Side-chain edits in a minibinder against a sigma-70 family factor

The target was a sigma-70 family RNA polymerase sigma factor from Muribaculaceae: MTDSKRTKMDIVTFKEIFIPMNRLLYGQALRMLRDPLEAEDMVQDIYVSLWERRSELSGVDNPQAYAVTMLKNRCLNRLNSQRFTEDIDSMQFESESDMPSDQVELRDRVGAVMNLIGELPDRQRQVILMHDVDGYPKEEIERVTGLSADNVRQLLSRARRFIRNHFSKD

The starting design was an 83-residue minibinder: MSPELREFIKGIIKIIFKLHEARPSEVPEIKRQTIALLAAMTRAGYILPKERRMIDRRKKMTSADDMFNLLLELLESLTANWG

Predicted starting complex, target first:
């Protein structure tokens, strides 16, 4: 009983609690980021993270406050790290052809990004996934992994450089 | 979670929000968007036979609730497979 419910929030409960919050979260993100597209992206990032951590959320007293706090922290972190994120975007993870004519080309581009991340040493891979994919603030990465703030910064820098260098050589 | 999978999951969540607020007249366009996303995920290799069967069982159902429930089931399955 308690283990199953505490281990994972069911799909109906997640829908009922978190999905109606989207307008509130969007409004908060828009106020902080002042960019509608970035605000929409941030809200979607938050929901990915809420979904991934749903087993931790089943016991939270105030789910709305939890989600708002996560959003505000990530908005602050995105503003601070936006230059590094733009550098990764300039490596053109998504910038290649929009041509839908070749599923092989689409898979190869996607596979190349996934392969590069997979080639990273374990700590670099973990940190870049947590920060740049999942949107965890560096402070939470430090807490979860036990790494220092300096180590997290160095690992992110190395991971981003590796990806940039392998894309730029072609 | 890979950056590519994260983007697909963001897309699923975006459609879930549209369905939550949808008027009945909007559901057909949201269905087209859902189909396009699922096709892109299939081309990228994220739809295994298990997910294909989930999608196929709901192809003929057009209600917002059925699409909502499909997308939530896909979130759980994709996270288990690739998260």
């Amino acid at each position: 009983m308690t283990d199953s419910k505490r281990t994972k929030m069911d799909i109906v409960t997640f829908k009922e609690i978190f999905i109606p919050m989207n307008r509130l979260l969007y409004g908060q993100a828009l106020r902080m980021l002042r960019d509608p597209l970035e605000a929409e992206d941030m809200v979607q990032d938050i929901y990915v993270s809420l979904w991934e951590r749903r087993s931790e959320l089943s016991g939270v007293d105030n789910p709305q406050a939890y989600a708002v706090t996560m959003l505000k922290n990530r908005c602050l972190n995105r503003l601070n790290s936006q230059r590094f994120t733009e550098d990764i975007d300039s490596m053109q993870f998504e910038s290649e052809s929009d041509m839908p004519s070749d599923q092989v080309e689409l898979r190869d581009r996607v596979g190349a990004v996934m392969n590069l991340i997979g080639e990273l040493p374990d700590r670099q891979r973990q940190v870049i996934l947590m920060h740049d994919v999942d949107g965890y603030p560096k402070e939470e990465i430090e807490r979860v992994t036990g790494l220092s703030a300096d180590n997290v910064r160095q690992l992110l820098s190395r991971a981003r450089r590796f990806i940039r260098n392998h894309f730029s050589k072609d | 979670m890979s950056p590519e999978l994260r983007e697909f999951i963001k897309g699923i969540i975006k459609i879930i929000f549209k369905l939550h607020e949808a008027r009945p007249s909007e559901v057909p366009e949201i269905k087209r968007q859902t189909i396009a996303l699922l096709a892109a995920m299939t081309r990228a290799g994220y739809i295994l036979p298990k997910e294909r069967r989930m999608i196929d069982r709901r192809k003929k159902m057009t209600s917002a609730d059925d699409m909502f429930n499909l997308l939530l089931e896909l979130l759980e399955s994709l996270t288990a497979n690739w998260g």

The site was mostly helical. Target residues I11, I19, V43, Y47, V48 and W51 formed a nonpolar surface, bordered by acidic E40, D41 and D45 and basic K8, K15 and R23. The binder met it with helices 1 and 4.

All structures and outcomes came from computation, and none was measured by experiment. Each mutant was made by editing the best binder so far, called the baseline, and was compared with it.

Mutant K10Q, compared with the baseline, was predicted to be worse. Binder K10, on helix 1, had formed salt bridges with target D41 and D45 and rested against V48. The mutant could not be placed reliably, but neutral glutamine presumably suited this acidic patch less well.

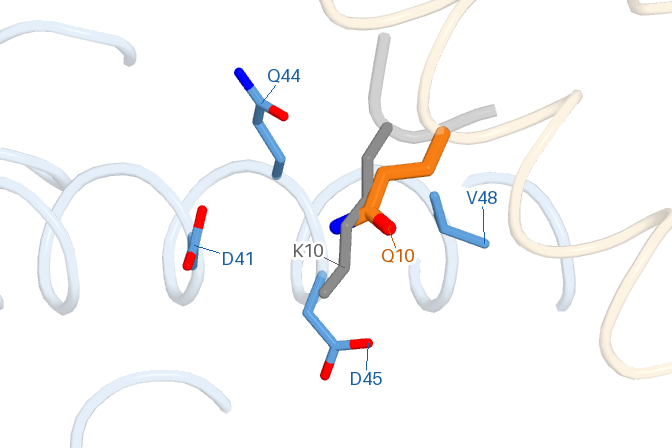
K10Q with target D41, Q44, D45 and V48, showing the old side chain in gray, the new one in orange and target residues in blue. Dashes in these pictures mark polar contacts in a single prediction; some don't hold up in repeat predictions, and the text doesn't count them.

In the R6K mutant, predicted recognition of the target was poorer. Binder R6, on helix 1, had paired with target D45 and touched V48, despite the like charge of target R74 nearby. Lysine gave no dependable model of the complex. Since it kept the charge, arginine's reach or hydrogen-bonding geometry may have mattered.

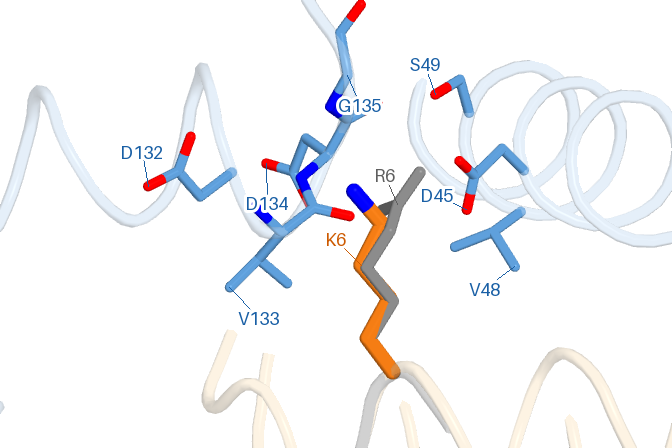
R6K laid onto the earlier pose, with target residues including D45, V48 and S49.

When F17S was set against the baseline, its computed binding was inferior. The binder's ring, on helix 1, had lain against target I19, N22, V43 and Y47. The mutant's position was uncertain, though a small polar serine probably could not cover that surface.

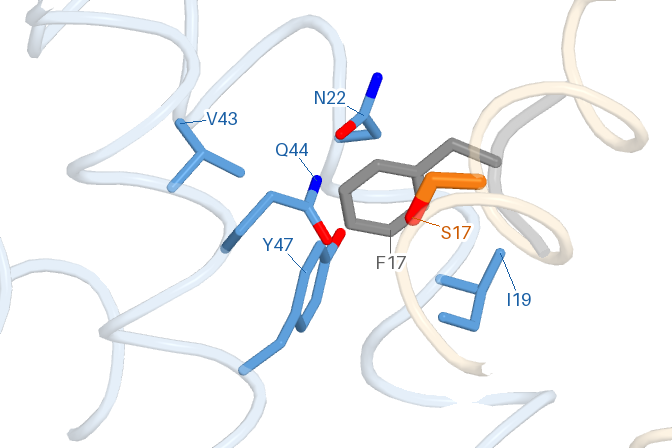
F17S with target I19, N22, V43, Q44 and Y47.

Mutant R6N was predicted to be worse than the baseline, and no trustworthy arrangement emerged. Short, neutral asparagine could not reproduce the salt bridge to target D45. Together with R6K, this suggested a preference for arginine itself.

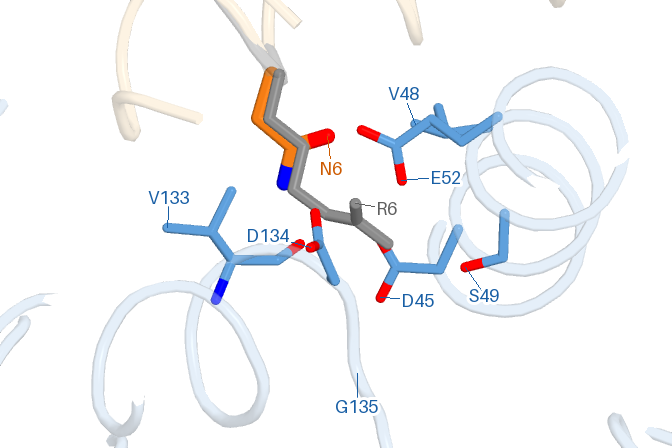
R6N laid onto the earlier pose, with target residues including D45, V48, S49 and E52.

In the E4W mutant, predicted recognition was essentially unchanged. Neither side chain at this helix 1 position made lasting contact with the target. The binder shifted, bringing its W82 onto target W51 and separating its E21 from target R23, among other exchanges that apparently balanced out. The edit was not kept.

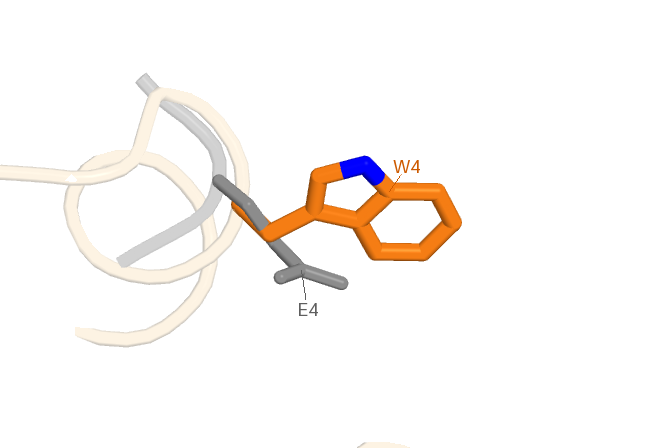
E4W with the old binder laid onto the new pose and no target residue near enough to draw.

Set against the baseline, F68I showed far superior computed binding. Isoleucine, on helix 4, leaned on target K15 as phenylalanine had, but the binder settled differently. Binder D65 gained a salt bridge and N69 a hydrogen bond to target K15, while binder E73 reached target I11. The smaller side chain may have let the helix seat more closely. This mutant became the baseline.

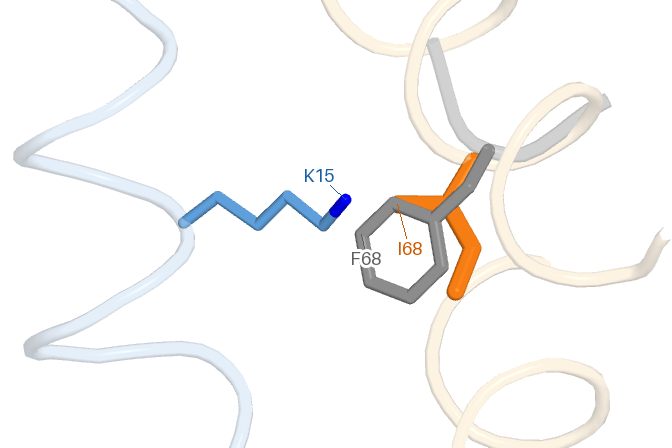
F68I beside target K15, with the old binder laid onto the new pose.

Mutant E76W was predicted to be equivalent to the new baseline. Binder E76, on helix 4, had contacted target I11 and W51 and paired with R54. In a shifted pose, tryptophan kept the nonpolar contacts and added target T7. Extra packing perhaps offset the lost salt bridge, and the baseline retained E76.

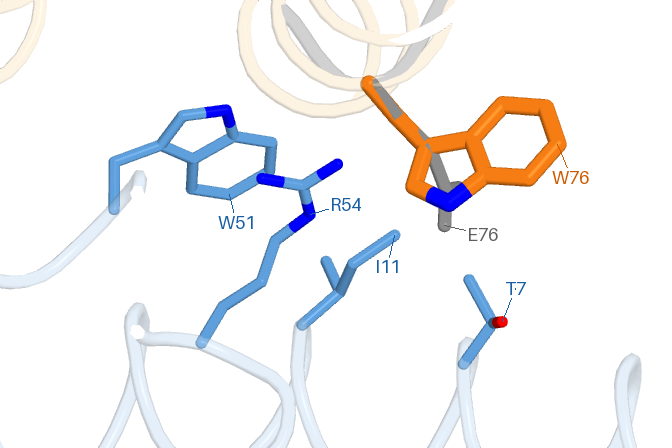
E76W with target T7, I11, W51 and R54, the old binder laid onto the new pose.

In the F17N mutant, modelled recognition was poorer. Asparagine hydrogen-bonded to target N22 but gave up the ring's contacts with target V43 and Y47. Binder E7 and F8 newly touched target M91, while other packing was lost. As with serine, a smaller polar group seemed a poor substitute for the ring.

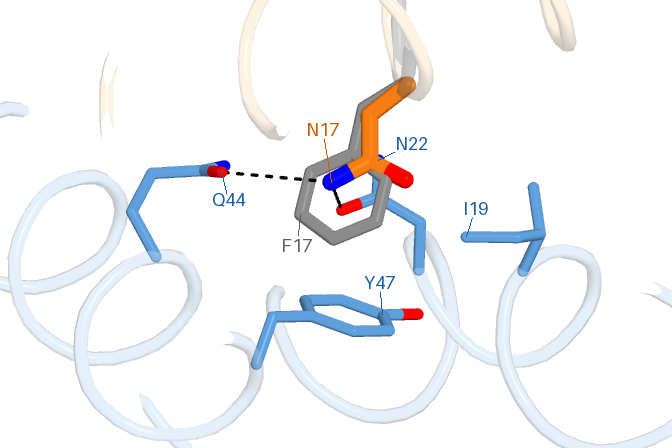
F17N with target I19, N22, Q44 and Y47, the old binder laid onto the new pose.

When K14E was compared with the baseline, its predicted binding was inferior. Binder K14, on helix 1, had formed a salt bridge with target E40. Glutamate put a negative charge beside that same acid, probably turning attraction into repulsion.

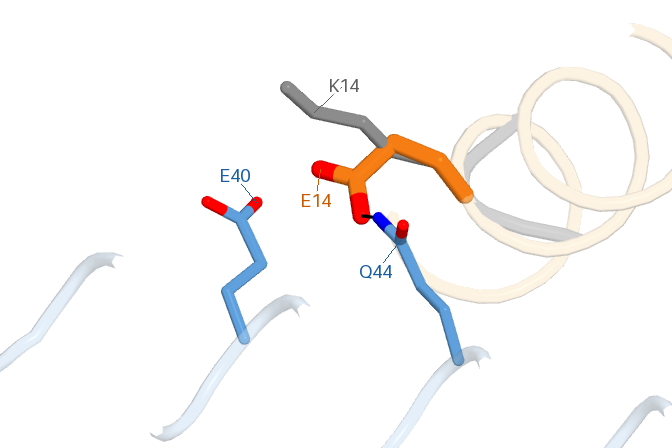
K14E with target E40 and Q44.

Mutant I13F was predicted to be better than the baseline. Binder I13, on helix 1, had touched target Y47 and V48. Phenylalanine kept these and extended to target F14, I19 and W51, apparently filling an aromatic-rich hollow more completely. The pose also moved, and binder R6 gained hydrogen bonds to target S49 and the D45 backbone, although binder E73 and T79 lost some packing. The edit joined F68I in the baseline.

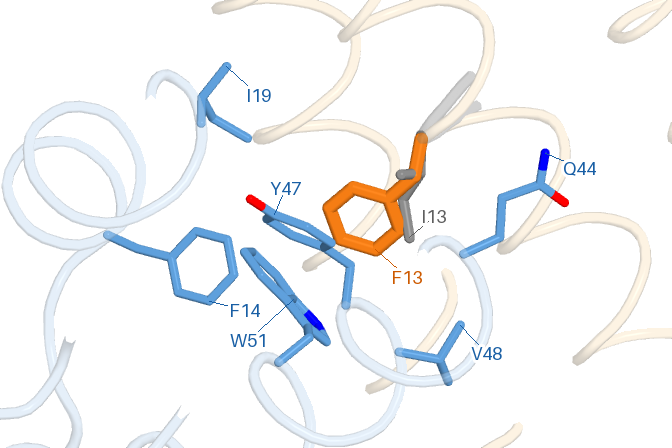
I13F with target F14, I19, Q44, Y47, V48 and W51.

In the N69D mutant, predicted recognition was intact but no better. On helix 4, a hydrogen bond to target K15 became a salt bridge. Binder D65 already paired with that lysine, so another acid may have had little to add. The edit was left out.

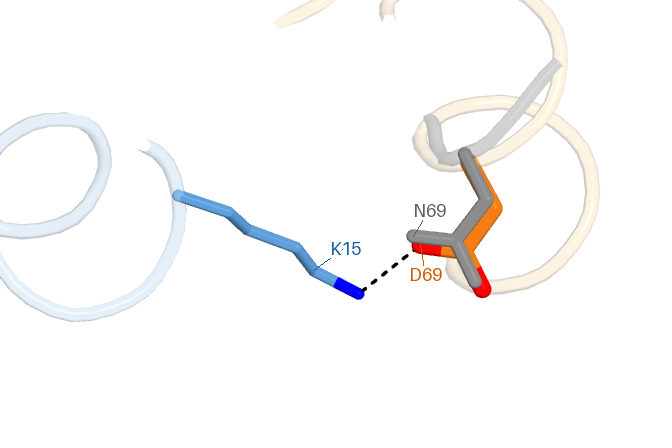
N69D beside target K15.

Set against the baseline, L75V was indistinguishable in computed binding. The shorter valine on helix 4 still met target W51, and binder K14 picked up a contact with target Q44. Either aliphatic side chain seemed adequate against the tryptophan ring, and L75 stayed.

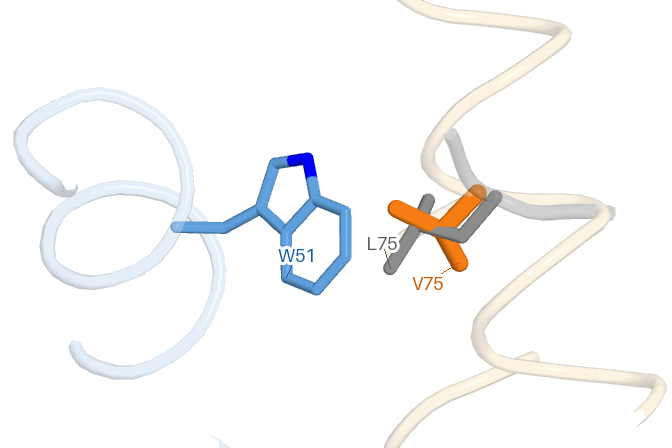
L75V beside target W51.

Mutant L72D came out worse than the baseline in the prediction. Binder L72, on helix 4, had nestled against target I11 and K15. Aspartate still touched the former and made a salt bridge with the latter. Despite some gains elsewhere, binder I16, F17 and H20 lost their contacts with target I19, V43 and P20, respectively. A charge in this partly nonpolar spot may have disturbed the seating of helix 1.

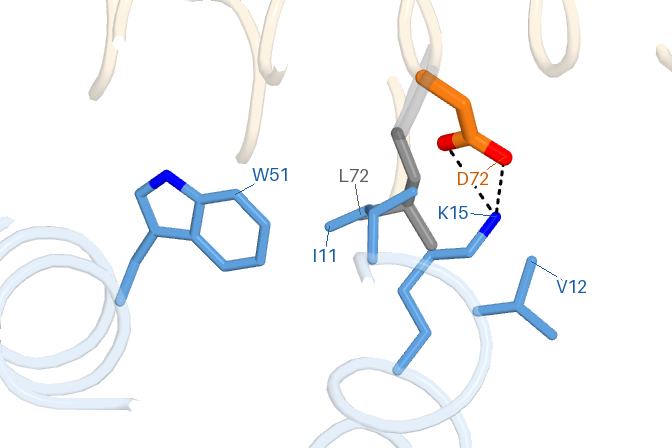
L72D with target I11, V12, K15 and W51.

In the L72Y mutant, predicted recognition was far poorer. Tyrosine kept target I11 and K15 and added W51, but the binder shifted and lost the same helix 1 contacts as with aspartate. The bulky ring possibly acted as a wedge. Both edits showed how a local gain could accompany losses across the interface.

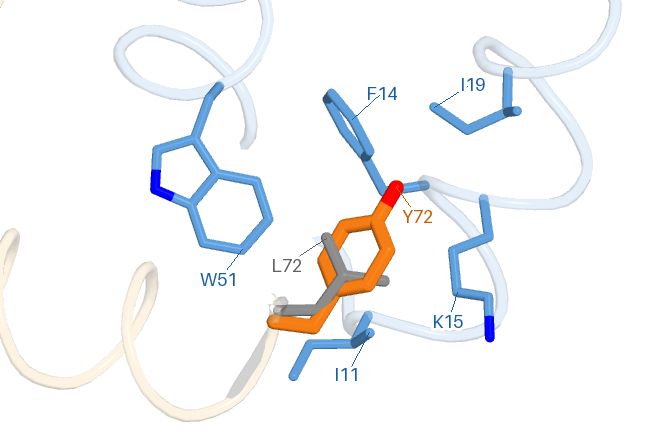
L72Y with target I11, F14, K15, I19 and W51, the old binder laid onto the new pose.

When D65L was set against the baseline, its expected binding was about the same. The helix 4 salt bridge to target K15 gave way to a glancing touch, while binder T79 regained packing against target W51. That bridge therefore looked dispensable, and unlikely to explain the F68I gain alone. The baseline kept D65.

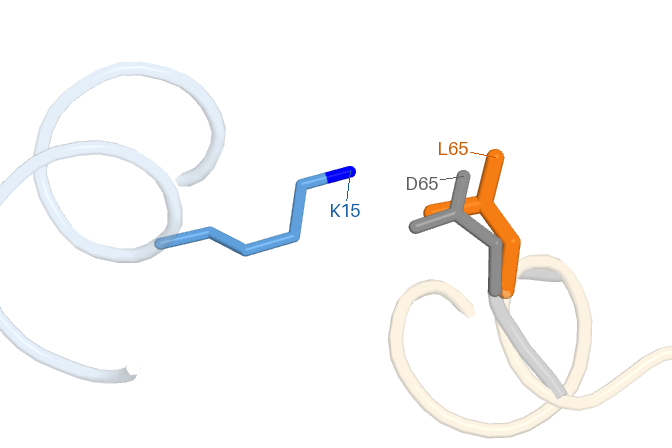
D65L beside target K15, with the old binder laid onto the new pose.

Mutant K14R was predicted to match the baseline and was not adopted. Arginine lay against target Q44 instead of pairing with target E40. Since losing the bridge was tolerated here, the K14E penalty more likely arose from the negative charge.

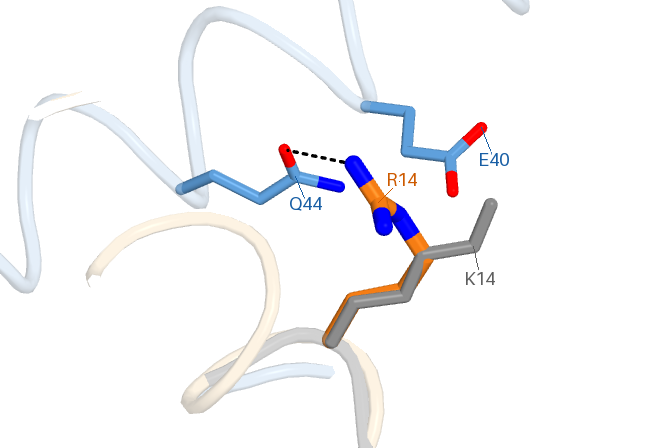
K14R with target E40 and Q44, the old binder laid onto the new pose.

In the T79Y mutant, modelled recognition was preserved without improving. Binder T79, on helix 4, had hydrogen-bonded to target W51. Tyrosine rested on target W51 and E52 and hydrogen-bonded to the latter, but the pose shifted and binder M1 left target V48 and E52. The changes seemingly cancelled, and T79 stayed.

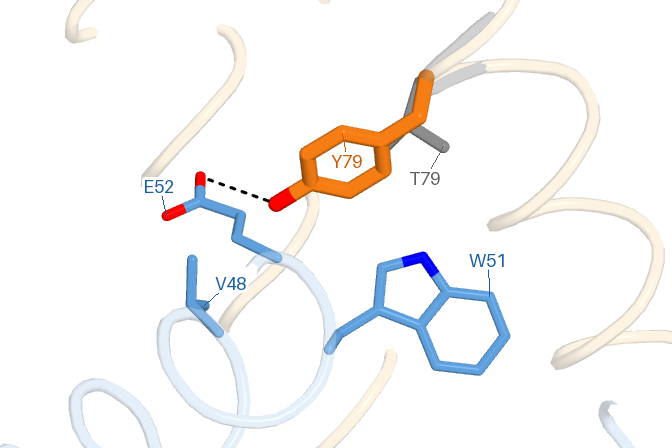
T79Y with target V48, W51 and E52, the old binder laid onto the new pose.

The best design overall was I13F+F68I, predicted to be far better than the start and modelled with a confident interface: MSPELREFIKGIFKIIFKLHEARPSEVPEIKRQTIALLAAMTRAGYILPKERRMIDRRKKMTSADDMINLLLELLESLTANWG

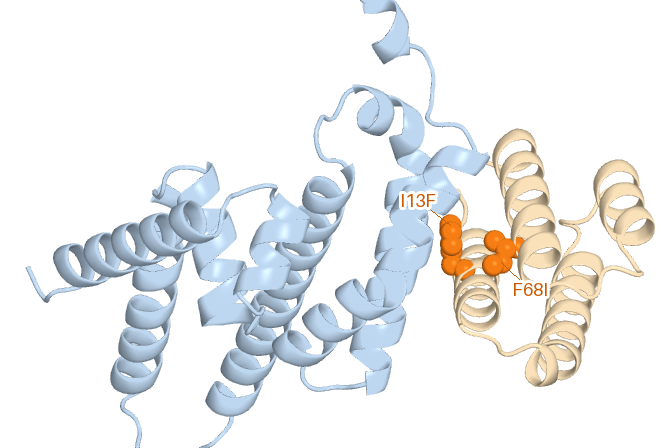
The whole final complex, with the target in pale blue, the binder in pale orange and the side chains that differ from the start as orange spheres.

The predictions favored a binder whose helix 1 carried aromatic rings at positions 13 and 17, the first among target F14, I19, Y47, V48 and W51 and the second against target N22, V43 and Y47. They also favored positive charges facing the target's acidic D45, D41 and E40: arginine at binder position 6, lysine at 10 and either at 14. On helix 4 they preferred medium-sized aliphatic side chains, with isoleucine at 68 beside target K15 and leucine at 72 against target I11 and K15. Binder positions 4, 65, 69, 75, 76 and 79 tolerated the one replacement tried at each. The changes to avoid, by these predictions, were replacing binder R6, neutralizing K10, and placing an acid at 14, a small polar residue at 17, or an acid or bulky ring at 72.